Researcher: The target is a HigA family addiction module antitoxin from uncultured Roseobacter sp.

Target sequence: MIALANPRHPREILSVEFIDKMKLTSKSVADSVFLAEDDIESIIAGTIDFTADLALRLSAFFGTTPDFWTALQQSYDLSLVRGNDRLQAKLGRIVPTMAIDIQRSTPY

Starting minibinder: SSPAARAAIERARRELLEEFGDMVDPELFDSVFDLAGEIAPPRAAELVAEYAEAMKEYGQTPVTAQFFLSMLKEELEELREELQ

Computed backbone of the complex, before any changes:
């Protein structure tokens, strides 16, 4: 997970820090990752979330680690939850389970 | 101020240069750590440590190493403005 002090939405990072800075277009990115241009535009506009499939395609195209975009999305999503005081109070009341027997393994 | 925090910034500079020096623009790298030295060691040391950890885990390509350094620079610039 990426632990940044001020996480930015991954669609802003994609649009501003990658596509715009590399002088690319939504069309050229979409073509390179075998998606429709509308798919890239919808993600930037925020009408569609980052999926694992999209994140891996973008990671491969931009030459990042395979989990770069999913880590950005996770960091942002967790930042929203951490700013939610009602949820934080509820989390503080959850008692961890003492034991779960998960020592079973499944041979092939 | 803290001698430990200042030492942490300098250690991070050496470690990141050794691991990522061939992946990043040396002018960007130097500007980040020069800015960290201007602000205040404790808060700047915390930001540097966060981004060093992110770079070690997710910054193993030139584009990602540059991205994290750029974001660290923006965070340090915002910190400087808060302190003014």
């Amino acid at each position: 997970m990426i632990a940044l002090a001020n996480p930015r939405h991954p669609r802003e990072i994609l649009s501003v820090e990658f596509i715009d800075k590399m002088k690319l277009t939504s069309k050229s990115v979409a073509d390179s990752v075998f998606l429709a241009e509308d798919d890239i535009e919808s993600i930037i506009a925020g009408t569609i979330d980052f999926t694992a499939d999209l994140a891996l395609r973008l990671s491969a195209f931009f030459g990042t680690t395979p989990d770069f975009w999913t880590a950005l999305q996770q960091s942002y999503d967790l930042s929203l939850v951490r700013g939610n005081d009602r949820l934080q109070a509820k989390l503080g009341r959850i008692v961890p389970t003492m034991a779960i027997d998960i020592q079973r393994s499944t041979p092939y | 101020s803290s001698p430990a925090a200042r030492a942490a910034i300098e250690r991070a500079r050496r470690e990141l240069l050794e691991e990522f020096g061939d992946m990043v623009d040396p002018e960007l790298f130097d500007s980040v750590f020069d800015l960290a030295g201007e602000i205040a060691p404790p808060r700047a040391a915390e930001l540097v440590a966060e981004y060093a950890e992110a770079m070690k885990e997710y910054g193993q390509t030139p584009v990602t190493a540059q991205f994290f350094l750029s974001m660290l620079k923006e965070e340090l610039e915002e910190l400087r403005e808060e302190l003014q």

Modeller: All structures and effects on binding here are computed, not measured.

Researcher: The first variant replaces F with M at binder position 67, in helix 4. The ring lies against the target's I13, E17, F18, F68 and L72. What happens?

Modeller: The predicted effect is neutral. Methionine gives up target L72 but keeps the rest, so a flexible hydrophobic chain seems an adequate substitute on this largely nonpolar patch.

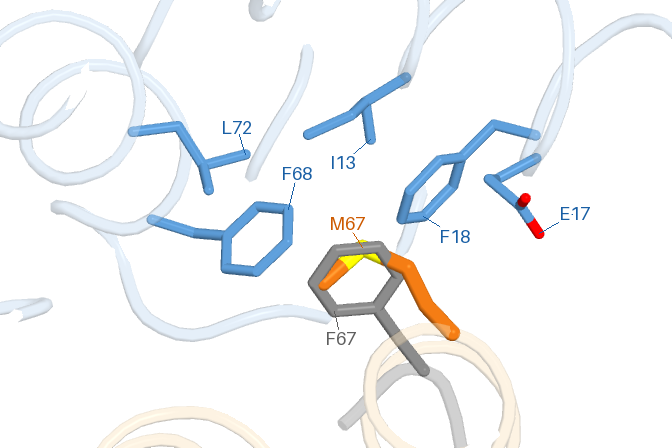
F to M at binder position 67, with the old side chain gray, the new one orange, and target I13, E17, F18, F68 and L72 blue. Only one of the repeated predictions is pictured each time, with dashes for its possible hydrogen bonds; a bond that most other predictions lack is treated as absent in the text.

Researcher: What about E to Q at position 57, in helix 3? The glutamate only grazes target M1.

Modeller: It scores level with the start. Glutamine just brushes target T65, and the lost charge appears to matter little here.

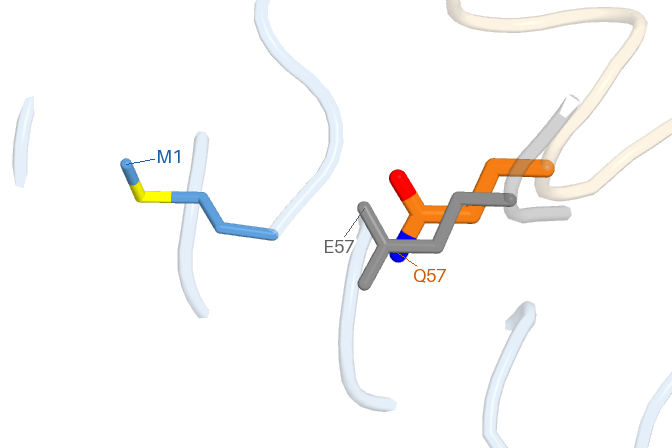
E to Q at position 57, near target M1.

Researcher: And E to W at position 57, with E to S at position 75? In helix 4, E75 hydrogen-bonds to the backbone of target N6.

Modeller: No appreciable change is predicted. Tryptophan finds no lasting contact and serine hardly reaches N6, suggesting that hydrogen bond is dispensable.

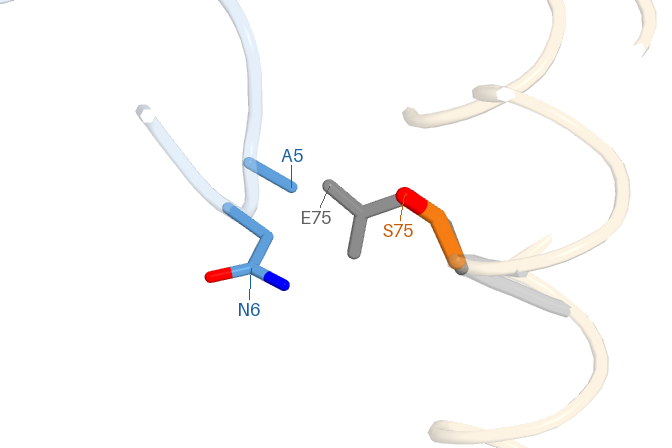
E to S at position 75, with target A5 and N6.

Researcher: Binder V63, in helix 4, rests on target F18. How does V to P at position 63 fare?

Modeller: The modelled interface holds steady. Proline also meets F18, probably serving as another small nonpolar side chain.

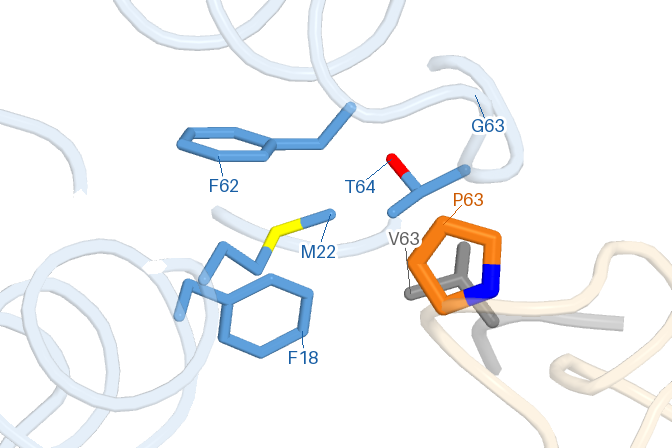
V to P at position 63, among target F18, M22, F62, G63 and T64.

Researcher: Next is F to L at position 67, on that nonpolar patch, plus E to Q at position 78, which skims target N6.

Modeller: Together they bring no predicted gain or loss. Leucine keeps target I13, E17 and F68 but loses F18 and L72, while Q78 remains marginal. Position 67 apparently does not require a ring.

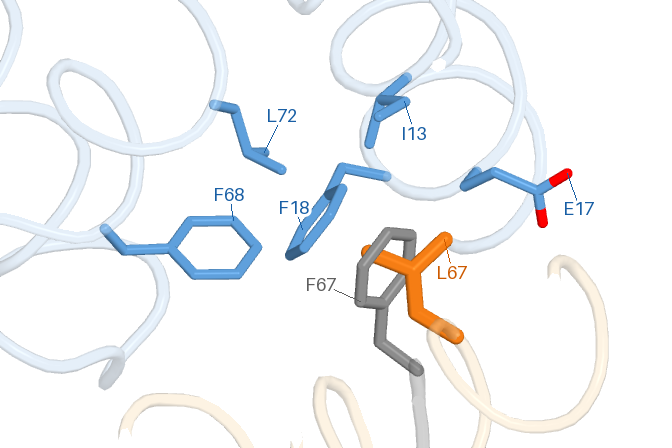
F to L at position 67, with target I13, E17, F18, F68 and L72.

Researcher: Binder M71, in helix 4, leans on target E17. What does M to Q at position 71 do?

Modeller: It is predicted to stabilize the complex and becomes the running best. Glutamine hydrogen-bonds to target R8. A neutral amide likely suits the charged R8 and E17 better than a nonpolar chain does.

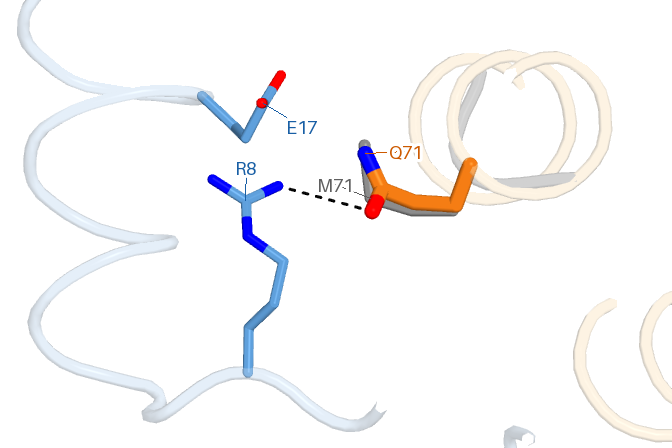
M to Q at position 71, beside target R8 and E17.

Researcher: Now take E to Y at position 50 and E to K at position 75. E50, in helix 3, grazes target A3 and A5, while E75 touches A5 and N6 and bonds to the N6 backbone.

Modeller: The predicted loss is large. No reliable bound arrangement emerges, so contacts cannot explain it or single out either replacement.

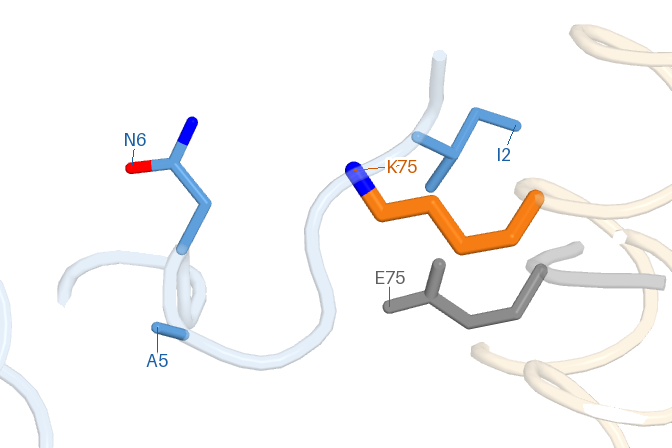
E to K at position 75, near target I2, A5 and N6.

Researcher: What about T to Q at position 64, in helix 4? The binder's threonine contacts the target's T64 and F68.

Modeller: The modelled interface improves, and this is the new running best. Glutamine keeps those contacts and hydrogen-bonds to the backbone of target T65, plausibly thanks to its longer reach. Binder E50 and Q71 also gain bonds to the target's A5 backbone and E17, respectively, though E75 loses its bond to N6.

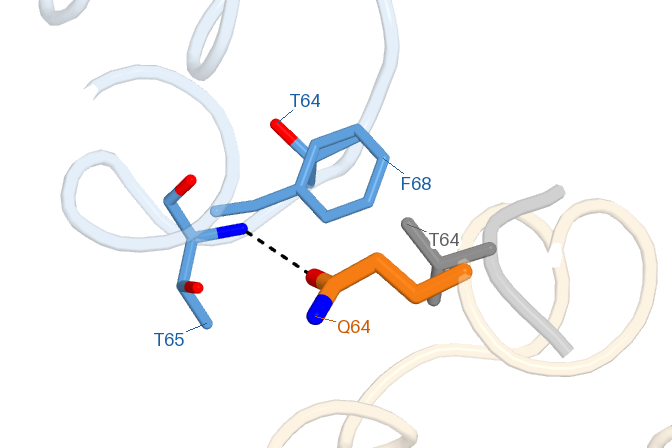
T to Q at binder position 64, with target T64, T65 and F68.

Researcher: With binder V63 now touching target F18 and T64, how does V to P at position 63 compare?

Modeller: It scores alongside the running best. Proline only skims target F62, G63 and T64, so close packing here seems optional.

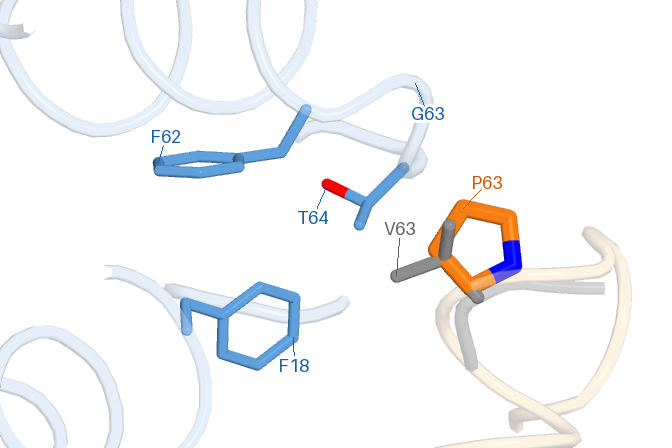
V to P at position 63, with target F18, F62, G63 and T64.

Researcher: Binder A54, in helix 3, scarcely reaches target I2 and L4. And A to I at position 54?

Modeller: The predicted effect is negligible. Isoleucine settles against both, but binder E50 loses its bond to the target A5 backbone, which may offset the added packing.

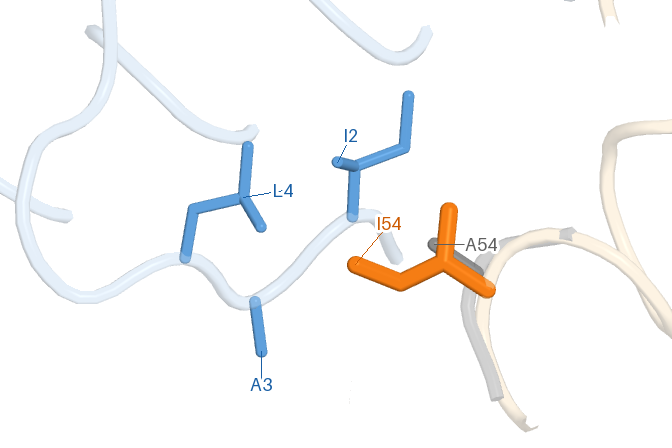
A to I at position 54, near target I2, A3 and L4.

Researcher: What of V to I at position 63, where valine meets target F18 and T64?

Modeller: The modelled interface neither improves nor deteriorates. Isoleucine extends to target M22 and F62, while binder T61 stops packing against target G63. More contact is not automatically a benefit.

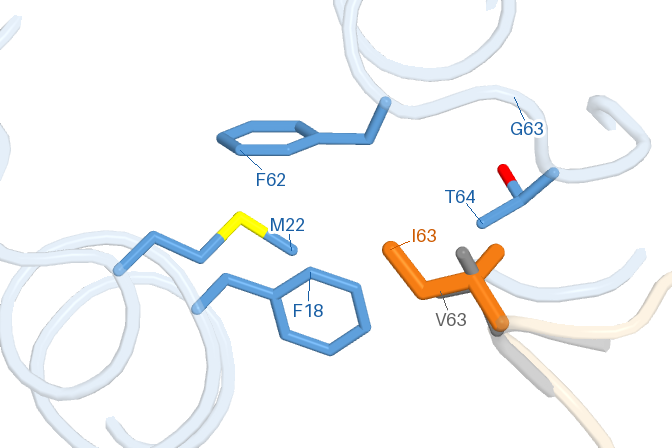
V to I at position 63, among target F18, M22, F62, G63 and T64.

Researcher: Consider E to Q at position 57 with Q to L at position 71. E57 grazes target M1, and Q71 bonds to target R8 and E17.

Modeller: The pair scores below the running best. Q57 remains peripheral, and leucine touches E17 but forms neither hydrogen bond. Position 71 is the likelier cause, since the replacement at 57 was neutral alone, albeit in the starting design.

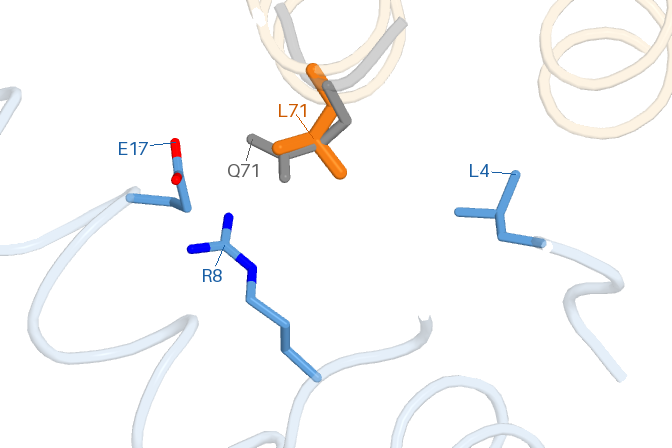
Q to L at position 71, with target L4, R8 and E17.

Researcher: And Q to L at position 64? The glutamine lies on target T64 and F68 and bonds to the T65 backbone.

Modeller: That is predicted to destabilize the complex severely. Leucine keeps the packing but cannot make the bond, and binder T61 and V63 lose hold of target T64. This site seems to favor a polar group, which threonine and glutamine both have.

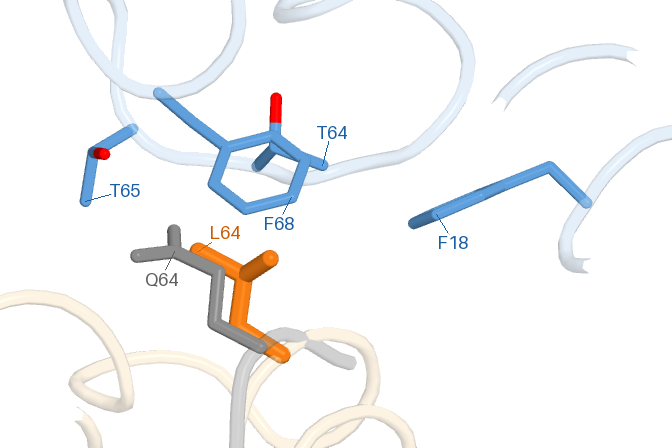
Q to L at binder position 64, with target F18, T64, T65 and F68.

Researcher: Next come Y to Q at position 58, in helix 3, and T to Q at position 61, in the following loop. Y58 touches target M1, I2 and A71, and T61 touches target G63 and T64. They bond to the M1 and G63 backbones, respectively.

Modeller: The predicted effect is positive, and both join the running best. Q58 keeps I2 and A71 and hydrogen-bonds to target D67, Q61 rests on T64, and binder E57 takes over the M1 backbone bond. The new polar pairings may outweigh those lost, but neither replacement can be credited alone.

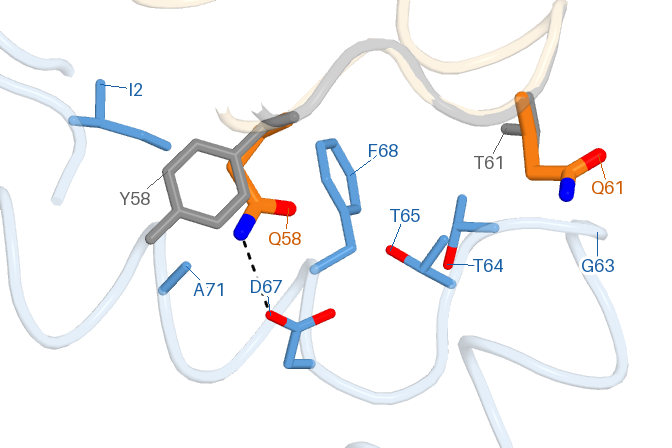
Y to Q at position 58 and T to Q at position 61, with target I2, G63, T64, T65, D67, F68 and A71.

Researcher: What does V to K at position 63 do to the spot against target F18 and T64?

Modeller: It gives a large predicted loss. The binder shifts, and lysine only brushes target M22 and F62. Valine, proline and isoleucine all fit here, so a long charged chain probably clashes with the nonpolar surroundings.

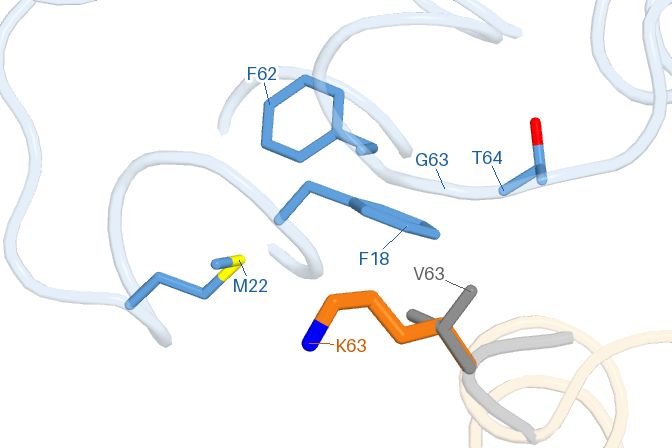
V to K at position 63, among target F18, M22, F62, G63 and T64.

Researcher: How about E to Y at position 50 alone? The glutamate bonds to the backbone of target A5.

Modeller: It scores far below the running best. Tyrosine lies along target A3, L4 and A5 and bonds to the A3 and L4 backbone, but binder E57 loses target M1 and Q58 loses its bond to target D67. The bulky ring may rearrange the target's N-terminal segment at their expense.

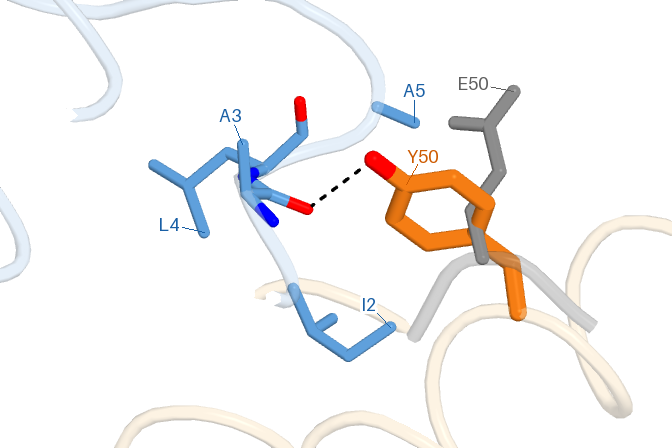
E to Y at position 50, along target I2, A3, L4 and A5.

Researcher: And Q to D at position 71, where the amide links target R8 and E17?

Modeller: The predicted effect is strongly negative, with no trustworthy placement of the binder. Any reason is therefore tentative, but aspartate is shorter and could be repelled by E17.

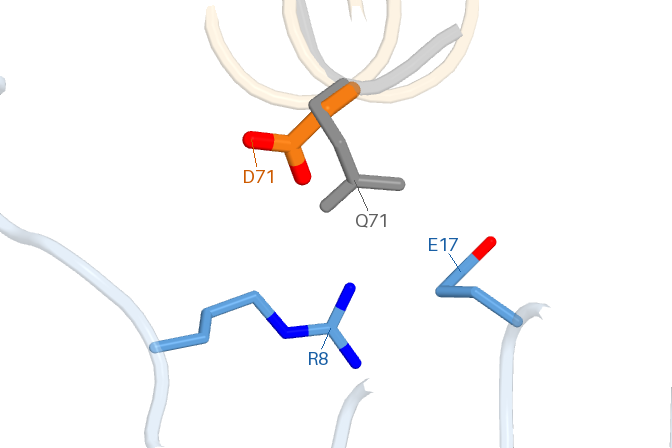
Q to D at position 71, overlaid on the earlier design's pose, with target R8 and E17.

Researcher: What about A to S at position 54, where alanine lightly touches target I2 and L4?

Modeller: The modelled interface deteriorates. Serine contacts I2 and bonds to the target A3 backbone, while binder E50 loses its A5 bond. Isoleucine lost that bond too with no predicted penalty, so the trouble may be a hydroxyl among nonpolar neighbors.

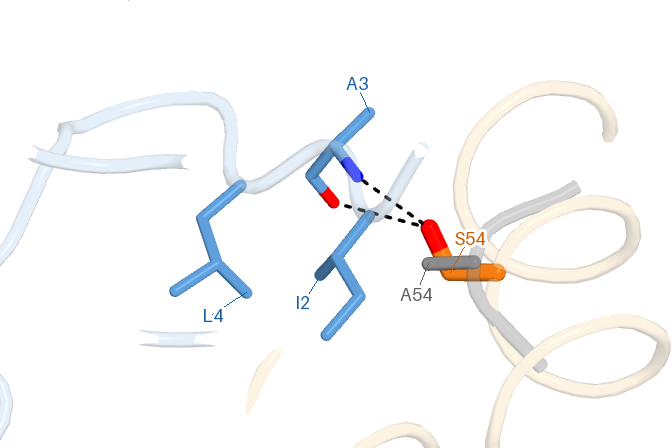
A to S at position 54, near target I2, A3 and L4.

Researcher: Binder Y51, in helix 3, sits against target L4. How does Y to S at position 51 fare?

Modeller: A steep loss is predicted. Serine makes no stable contact with the target, suggesting that the ring's cover of L4 matters.

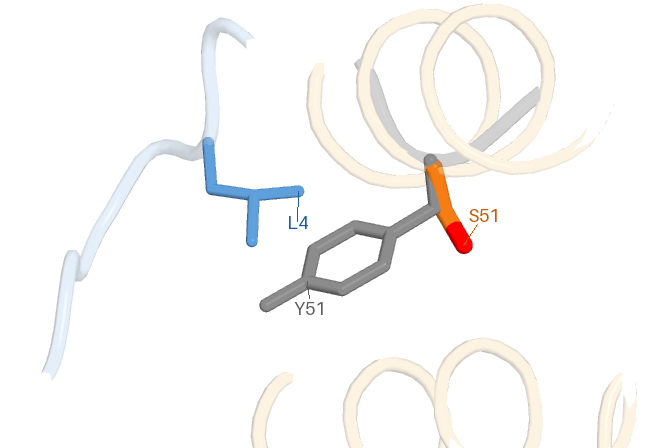
Y to S at position 51, beside target L4.

Researcher: Which design is best overall, and what does this target want?

Modeller: The best has glutamine at positions 58, 61, 64 and 71. It scores far above the start, with a confidently predicted interface.

Final sequence: SSPAARAAIERARRELLEEFGDMVDPELFDSVFDLAGEIAPPRAAELVAEYAEAMKEQGQQPVQAQFFLSQLKEELEELREELQ

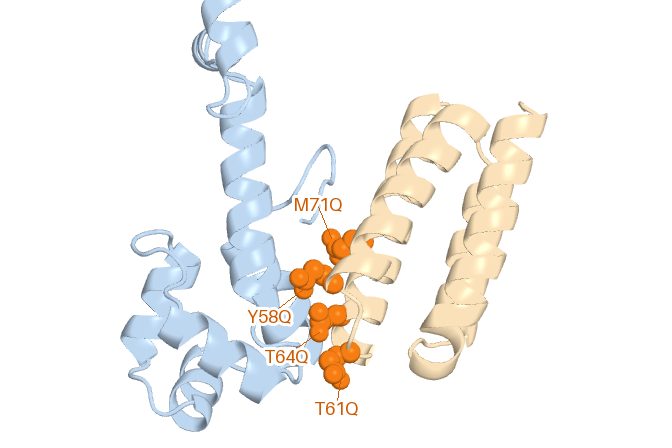
The final complex, target pale blue and binder pale orange, with side chains that differ from the start as orange spheres.

Modeller: The predictions favor nonpolar packing bordered by neutral hydrogen-bonding side chains. For packing, they favor the binder's Y51 on target L4, alanine or isoleucine at 54, and a compact nonpolar residue at 63 near target F18. Position 67 accepts phenylalanine, methionine or leucine against target I13, E17 and F68. Binder F68 also meets target I2 and F68, though no variant tests it.

For hydrogen bonds, they favor glutamine at 64, reaching target T65, and at 71, bridging target R8 and E17. Glutamines at 58 and 61, by target D67 and T64, are supported only as a pair. Binder E50 and E57 hold the backbone of the target's N-terminal segment.

The predictions argue against tyrosine at 50, serine at 51 or 54, lysine at 63, leucine at 64, and aspartate or probably leucine at 71. Extra contacts offer little when they displace existing ones.